Side-chain swaps in a nanobody against a DUF493 protein

The target was a DUF493 domain-containing protein from Bacteroidota.

Target sequence: MEDLEALLGRLREKLSEQSWPDVYFFKFIVPTDNEKIGMIYAMFDDSADIQMHESKSNKYTSVSIKTVMIDVESILDIYRKASKIEGIISL

Starting nanobody, numbered sequentially along the chain: QVQLVESGGGLVQPGGSLRLSCAASGFTFSSYGLSWVRQAPGEGFEWVSSISSGGTVKDGDSAKGRFTTSRDDAKNTLYLQMSNLQPEDTGVYYCATNVGALGLLFLESWGQGTQVTVSS

Computed backbone of the complex, before any changes:
Amino acid sequence: MEDLEALLGRLREKLSEQSWPDVYFFKFIVPTDNEKIGMIYAMFDDSADIQMHESKSNKYTSVSIKTVMIDVESILDIYRKASKIEGIISL
Amino acid sequence: QVQLVESGGGLVQPGGSLRLSCAASGFTFSSYGLSWVRQAPGEGFEWVSSISSGGTVKDGDSAKGRFTTSRDDAKNTLYLQMSNLQPEDTGVYYCATNVGALGLLFLESWGQGTQVTVSS
Repeated sequence: MEDLEALLGRLREKLSEQSWPDVYFFKFIVPTDNEKIGMIYAMFDDSADIQMHESKSNKYTSVSIKTVMIDVESILDIYRKASKIEGIISL
Repeated sequence: QVQLVESGGGLVQPGGSLRLSCAASGFTFSSYGLSWVRQAPGEGFEWVSSISSGGTVKDGDSAKGRFTTSRDDAKNTLYLQMSNLQPEDTGVYYCATNVGALGLLFLESWGQGTQVTVSS
């Protein structure tokens, strides 16, 4: 298992290959839970386009967020916040 | 190039069994965790299971008691043995490499998926 900052370091290198600001697409899977969904909403402002689809079993929710991100570090900060949500999976 | 190729899907009657395989190449397989994720048509993704590089398995609620996840590092292959399949298990099953940090499981590389259909 790798340290979060090492993982984010590799992502920083990849994302630095493009220009910012730009539209970024976050995709997460979380256990279906109002508190966890609320935590995701709290990470973004009202301009973000957030779409949710529950799995067929209703035990997991896929969350897709389309939003403008000003720089790479702001994207990495979203992943740091997401890491505090138990059971979250990033796509 | 990292490649993951799922196979073993198909049509099965309720109560039946299938074994899915995920053949991996282009990376050091034994160093990565792996996950199974599925998606029914028109629905969101559902986490099925994950297995660490050390062989520790974590099952999602849908897998407990019915599915067994394993890996064979000598063959670079991830397996999902499914039993007592029901129509709600219908969907496309994907394998993915994962990198886990405290509180975040990140799925990096994905296969194309294999279709599982459970129907009378």

All structures and binding changes were computed predictions, not laboratory measurements.

The first variant carried the binder swaps V99->Y and F106->Q, and its predicted binding was on par with the start, which remained the running best. Both sit in the CDR3 loop. Y99 kept target L7 and exchanged E2 for A6 and R10. Q106 gave up target Y79 but hydrogen-bonded to S90, while binder L104 moved against Y79, so gains may have offset losses.

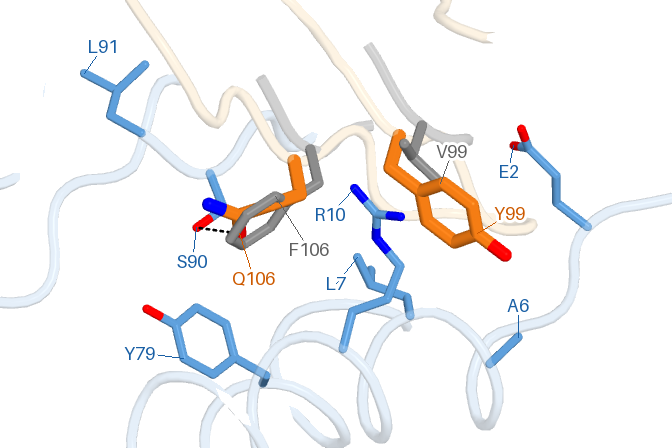
V99->Y and F106->Q, with old side chains gray, new ones orange and target residues, including L7, R10, Y79 and S90, blue. Dashes in these pictures mark polar contacts in a single prediction; some don't hold up in repeat predictions, and the text doesn't count them.

The G100->Y, L107->D variant was predicted to perform about as well as the running best and was not kept. It adopted a different pose. Binder L107 had rested on target I89 and L91 and bonded to the S90 backbone, whereas D107 held no lasting contact. Y100 perhaps compensated by lying against target L4, L7, L8, Y79 and S90, a largely hydrophobic surface.

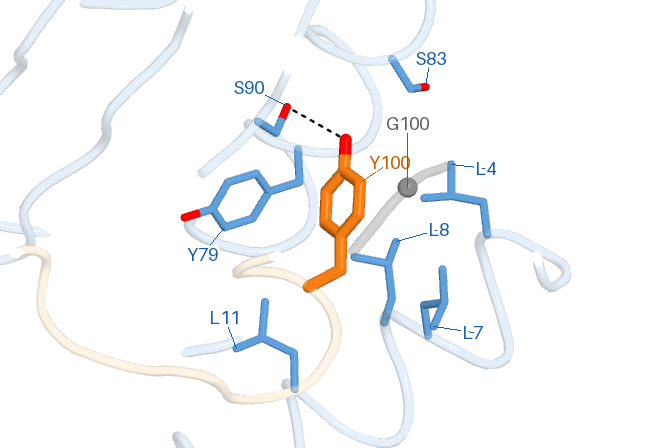
G100->Y near target L4, L7, L8 and Y79, with the old binder laid onto the new pose.

The binder bearing G100->L and L107->T underperformed the running best in the prediction. It could not be placed reliably on the target, so contacts cannot explain the decline.

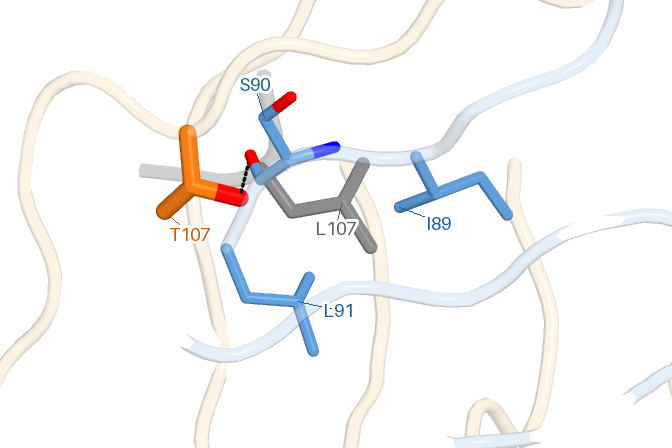
L107->T beside target I89, S90 and L91.

Carrying L102->R and G103->N in CDR3, the modelled complex appeared far more stable, and this variant became the running best. The old residues had only grazed the target. R102 now leaned on target L4, while N103 met I85 and E86 and hydrogen-bonded to the backbone of S83. An amide suits the exposed backbone near a helix end. Together these additions apparently outweighed a lost salt bridge between binder E108 and target R10.

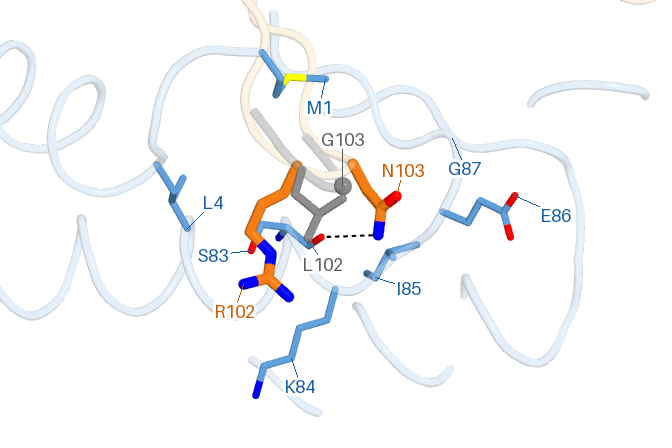
L102->R and G103->N near target L4, S83, I85 and E86.

The predicted effect of Y32->H and L107->F on binding was positive, and both were carried forward. Binder position 32, in CDR1, had no persistent target contact before or after. F107 kept leucine's partners, target I89, S90 and L91. Elsewhere, binder N103 gained a backbone bond to target S83, but the contacts did not reveal which swap helped.

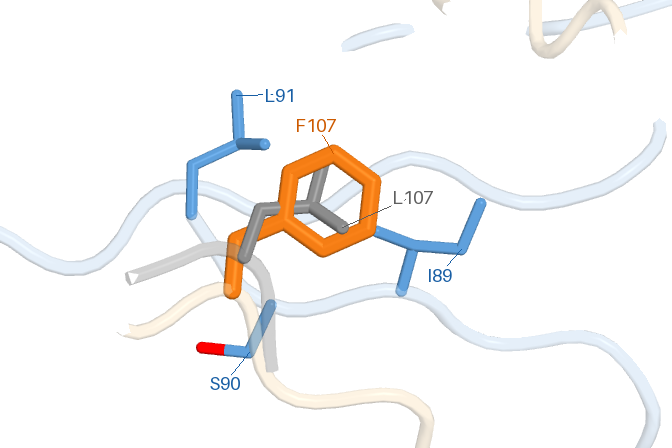
L107->F beside target I89, S90 and L91.

For F107->N, the takeaway was that predicted binding deteriorated sharply. Asparagine lost the packing on target I89 and L91 and the backbone bond to S90. The pose shifted, and CDR3 also lost contacts with target E2 and L4. A small polar side chain probably could not anchor the loop on this hydrophobic stretch.

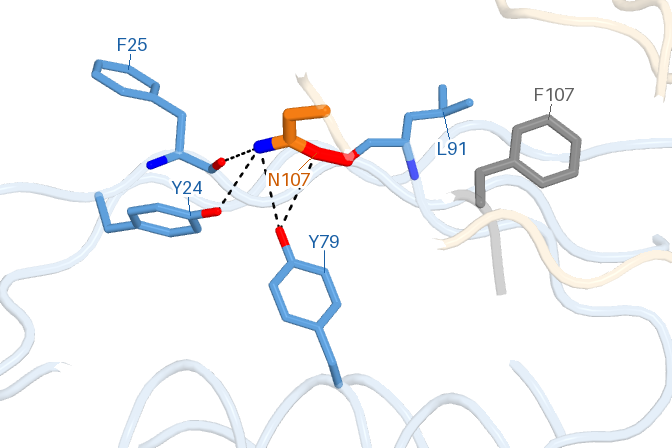
F107->N near target Y24, F25, Y79 and L91, with the old binder laid onto the new pose.

Next came V99->T with G100->R, whose predicted binding was stronger, making it the running best. T99, branched like valine, kept target E2 and L7. R100 retained glycine's backbone bond to target E2 and added contact with M1. Its positive charge may suit the target's acidic N-terminus, although the binder's framework contacts also rearranged and neither swap was tested alone.

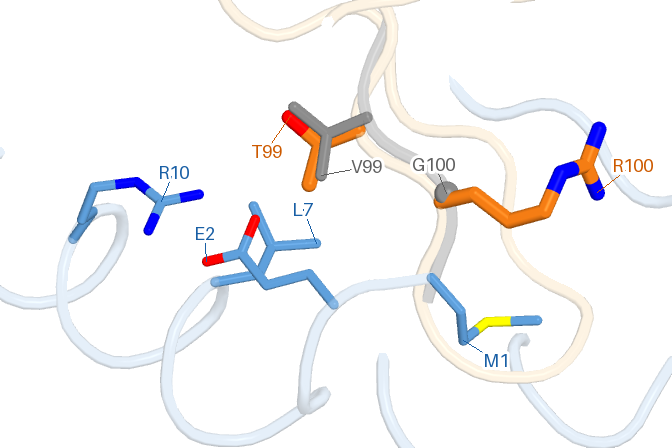
V99->T and G100->R near target M1, E2, L7 and R10.

The A101->P, L104->F variant was predicted to perform far worse than the running best. P101 added target L7 to alanine's contact with L4, and F104 spread beyond target S83 and I88 to L4, L7, A82 and S90. Meanwhile, binder R100 lost target M1, and framework hydrogen bonds to target K27 and S57 disappeared. A stiffer or bulkier loop may have disturbed the wider fit.

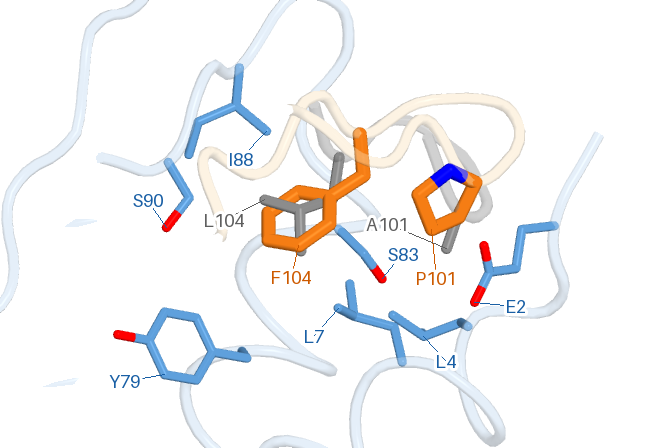
A101->P and L104->F near target L4, L7, S83 and I88.

The binder bearing R102->E and L104->P fell far below the running best in predicted binding. The old residues had touched target L4, S83 and I88, but no dependable pose emerged for the new ones. Charge reversal and proline's backbone constraint are both possible causes.

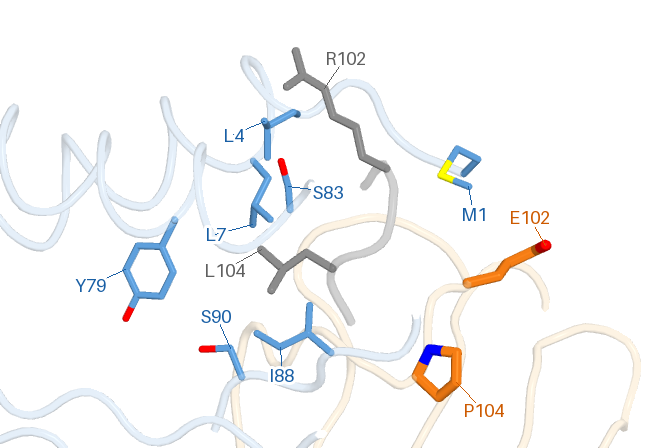
R102->E and L104->P laid onto the earlier pose, near target L4, S83 and I88.

With L104->Y and L105->T, the modelled complex appeared much less stable than the running best. Y104 spread across the same surface as phenylalanine had and hydrogen-bonded to target S90. T105 kept target I89 and S90 but lost the backbone bond to I88. Both aromatic swaps at binder position 104 thus accompanied large declines, hinting that a ring fits poorly, though each had a partner swap.

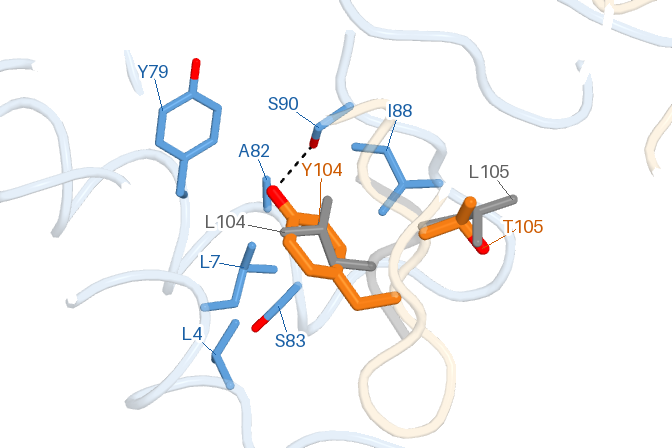
L104->Y and L105->T near target L4, L7, I88 and S90.

The computed effect of F107->L on binding was positive, and the restored leucine joined the running best. It kept target L91 and the backbone bond to S90, without phenylalanine's contact with I89. Those contacts do not explain the gain. Still, this single swap favored leucine, suggesting that the earlier paired gain came from Y32->H or depended on the loop as it then was.

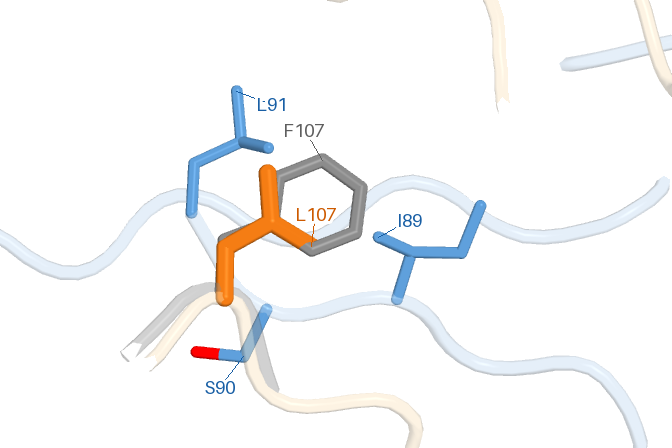
F107->L beside target I89, S90 and L91.

For T99->W and F106->Y, predicted binding deteriorated greatly. W99 added target R10 to E2 and L7, while Y106 kept target L7, L11, Y79 and S90. The cost may have lain farther away, since binder F45 lost its bond to target K27 and binder W47 left target I29.

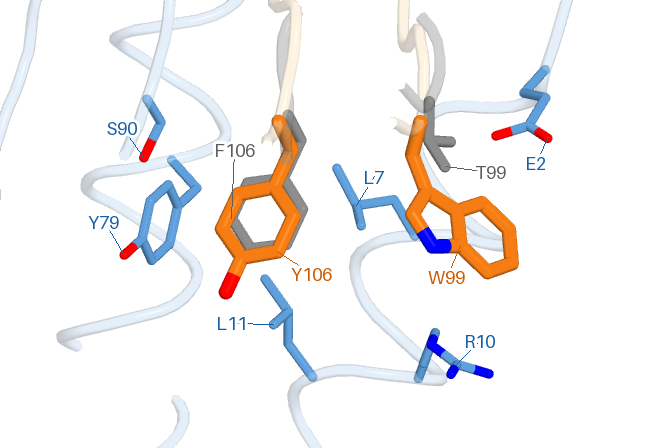
T99->W and F106->Y near target E2, L7, R10, L11 and Y79.

The variant with K58->R and F106->H had weaker predicted binding than the running best. Binder K58, in CDR2, had only brushed target Y60, and R58 found no stable partner. H106 kept target L7 and hydrogen-bonded to S90 but lost L11 and Y79. The smaller, more polar ring probably covered this hydrophobic patch less well.

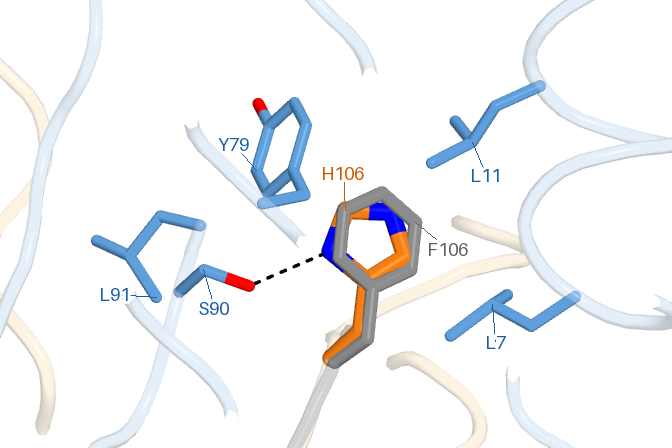
F106->H near target L7, L11, Y79 and S90.

Against the target, the A101->S, F106->E variant was expected to perform far worse than the running best. Its placement was uncertain. A101 had touched target L4 and F106 the patch around L7, so added polarity, especially a charge facing hydrophobic residues, is a plausible cause.

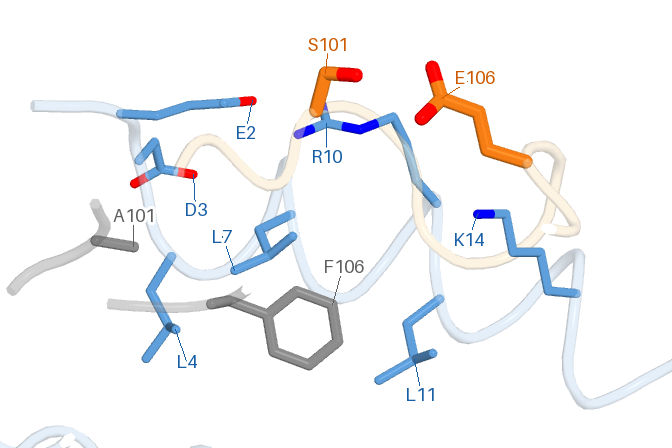
A101->S and F106->E laid onto the earlier pose, near target L4, L7, R10 and L11.

The binder bearing R100->F and R102->V was predicted to underperform the running best. F100 kept target M1 and E2, and V102 kept target L4 and S83, although framework contacts shifted. With the local partners unchanged, removing positive charge near the target's acidic N-terminus may have mattered.

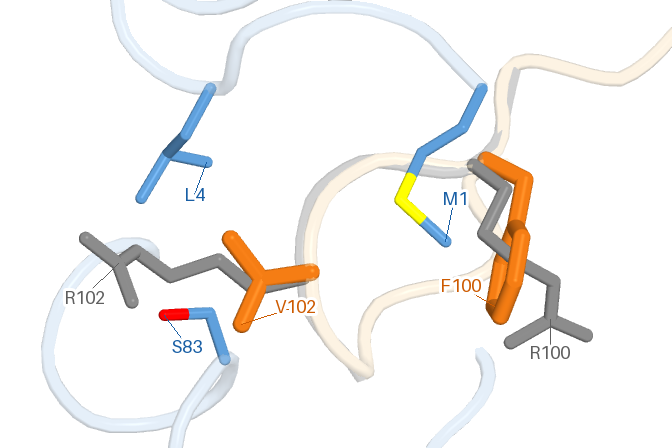
R100->F and R102->V near target M1, L4 and S83.

Carrying L104->M and L105->M, the modelled complex appeared about as stable as the running best, which was retained. M104 added target I88 and S90 to S83. M105 preserved the packing on target I89 and the backbone bonds to I88 and S90. Flexible, hydrophobic methionine seemed an adequate substitute for leucine.

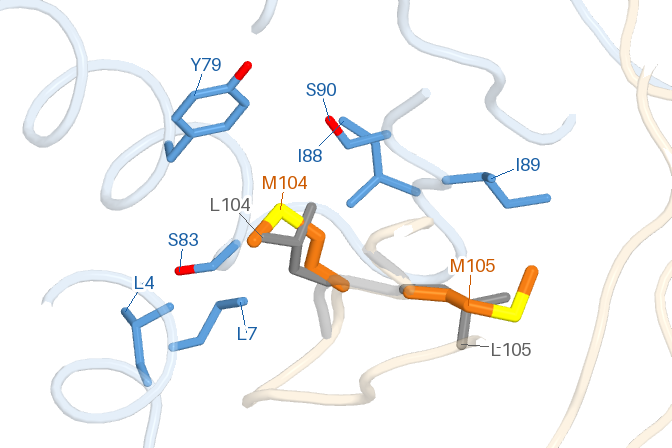
L104->M and L105->M near target S83, I88, I89 and S90.

The predicted effect of R102->K and L104->R was strongly negative. K102 kept the charge but lost target L4 and S83. R104 hydrogen-bonded to the backbone of target S83 and K84 and reached E86 and I88. These gains apparently failed to offset the losses, which included binder W47's contact with target I29.

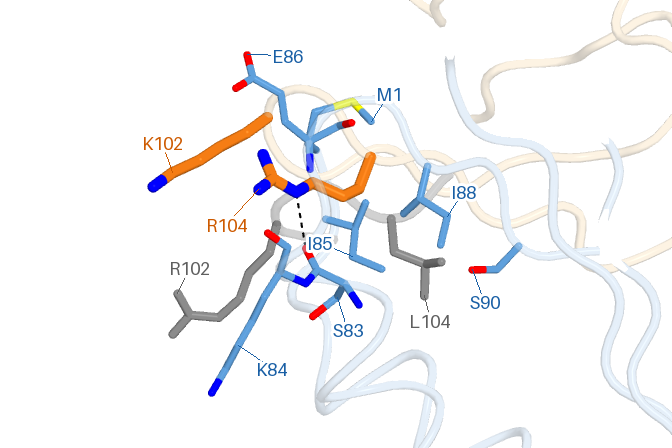
R102->K and L104->R near target S83, K84, E86 and I88.

The takeaway for L105->N and L107->D was a steep fall in predicted binding. No trustworthy pose was found. The leucines had covered target I89 and L91, and polar replacements would probably give less support to the neighboring backbone pairing.

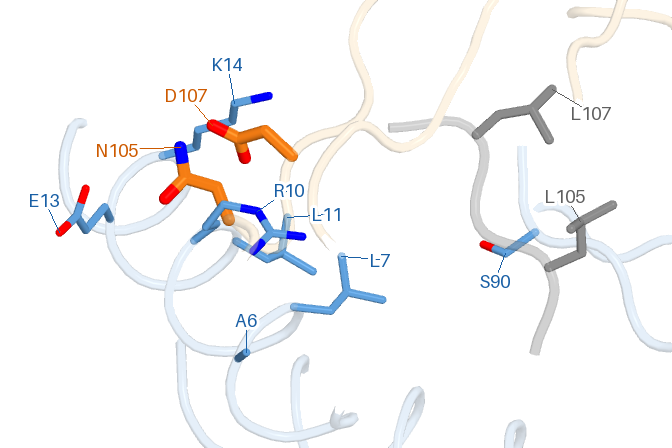
L105->N and L107->D laid onto the earlier pose, near target L7, R10, L11 and S90.

For the T99->R, L105->P variant, predicted binding was far weaker than that of the running best. T99 had touched target E2 and L7, and L105 had paired with the backbone of target I88 and S90. Proline lacks the amide hydrogen that such pairing uses, but without a reliable pose that explanation remains tentative.

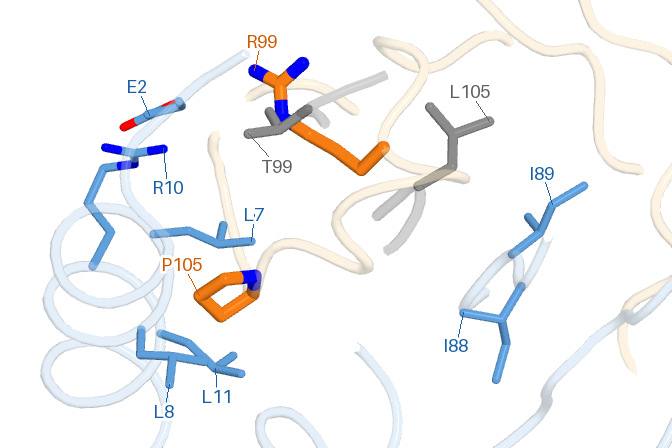
T99->R and L105->P laid onto the earlier pose, near target E2, L7, I88 and I89.

The best design overall carried Y32->H, V99->T, G100->R, L102->R and G103->N, and was predicted to bind far better than the start, with a confidently modelled interface.

Final sequence: QVQLVESGGGLVQPGGSLRLSCAASGFTFSSHGLSWVRQAPGEGFEWVSSISSGGTVKDGDSAKGRFTTSRDDAKNTLYLQMSNLQPEDTGVYYCATNTRARNLLFLESWGQGTQVTVSS

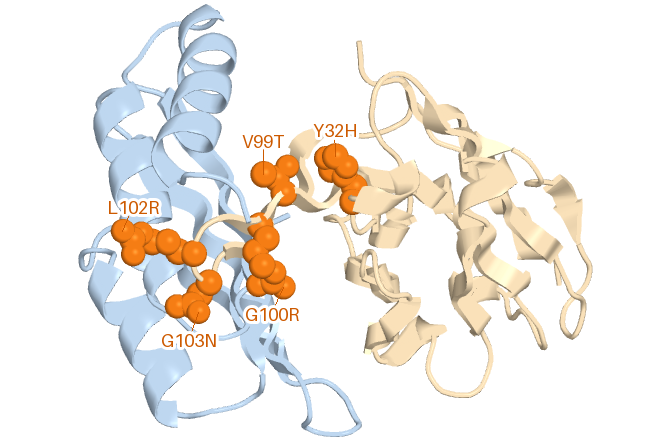
The whole final complex, with the target pale blue, the binder pale orange and side chains that differ from the start as orange spheres.

Against this target, the predictions favor a CDR3 whose positions 105 and 107 pair with the backbone around target I88 to S90 while covering I89 and L91 with hydrophobic side chains. Leucine suited both, and was preferred to phenylalanine at 107. They favor binder F106 against target L7, L11 and Y79, and leucine at 104, with methionine tolerated at 104 and 105 together. Around this core, they favor the binder pairs T99 with R100 at the target's N-terminus, and R102 with N103, reaching target L4 and the backbone near S83. Framework residues V37, F45, W47, D61 and W110 complete the modelled interface.

The predictions argue against prolines in this loop, aromatic or charged residues at binder position 104, and replacing the arginines, though these lessons rest on paired swaps. Polar residues at binder positions 106 and 107 at best broke even, and extra contacts alone were no guarantee of better predicted binding.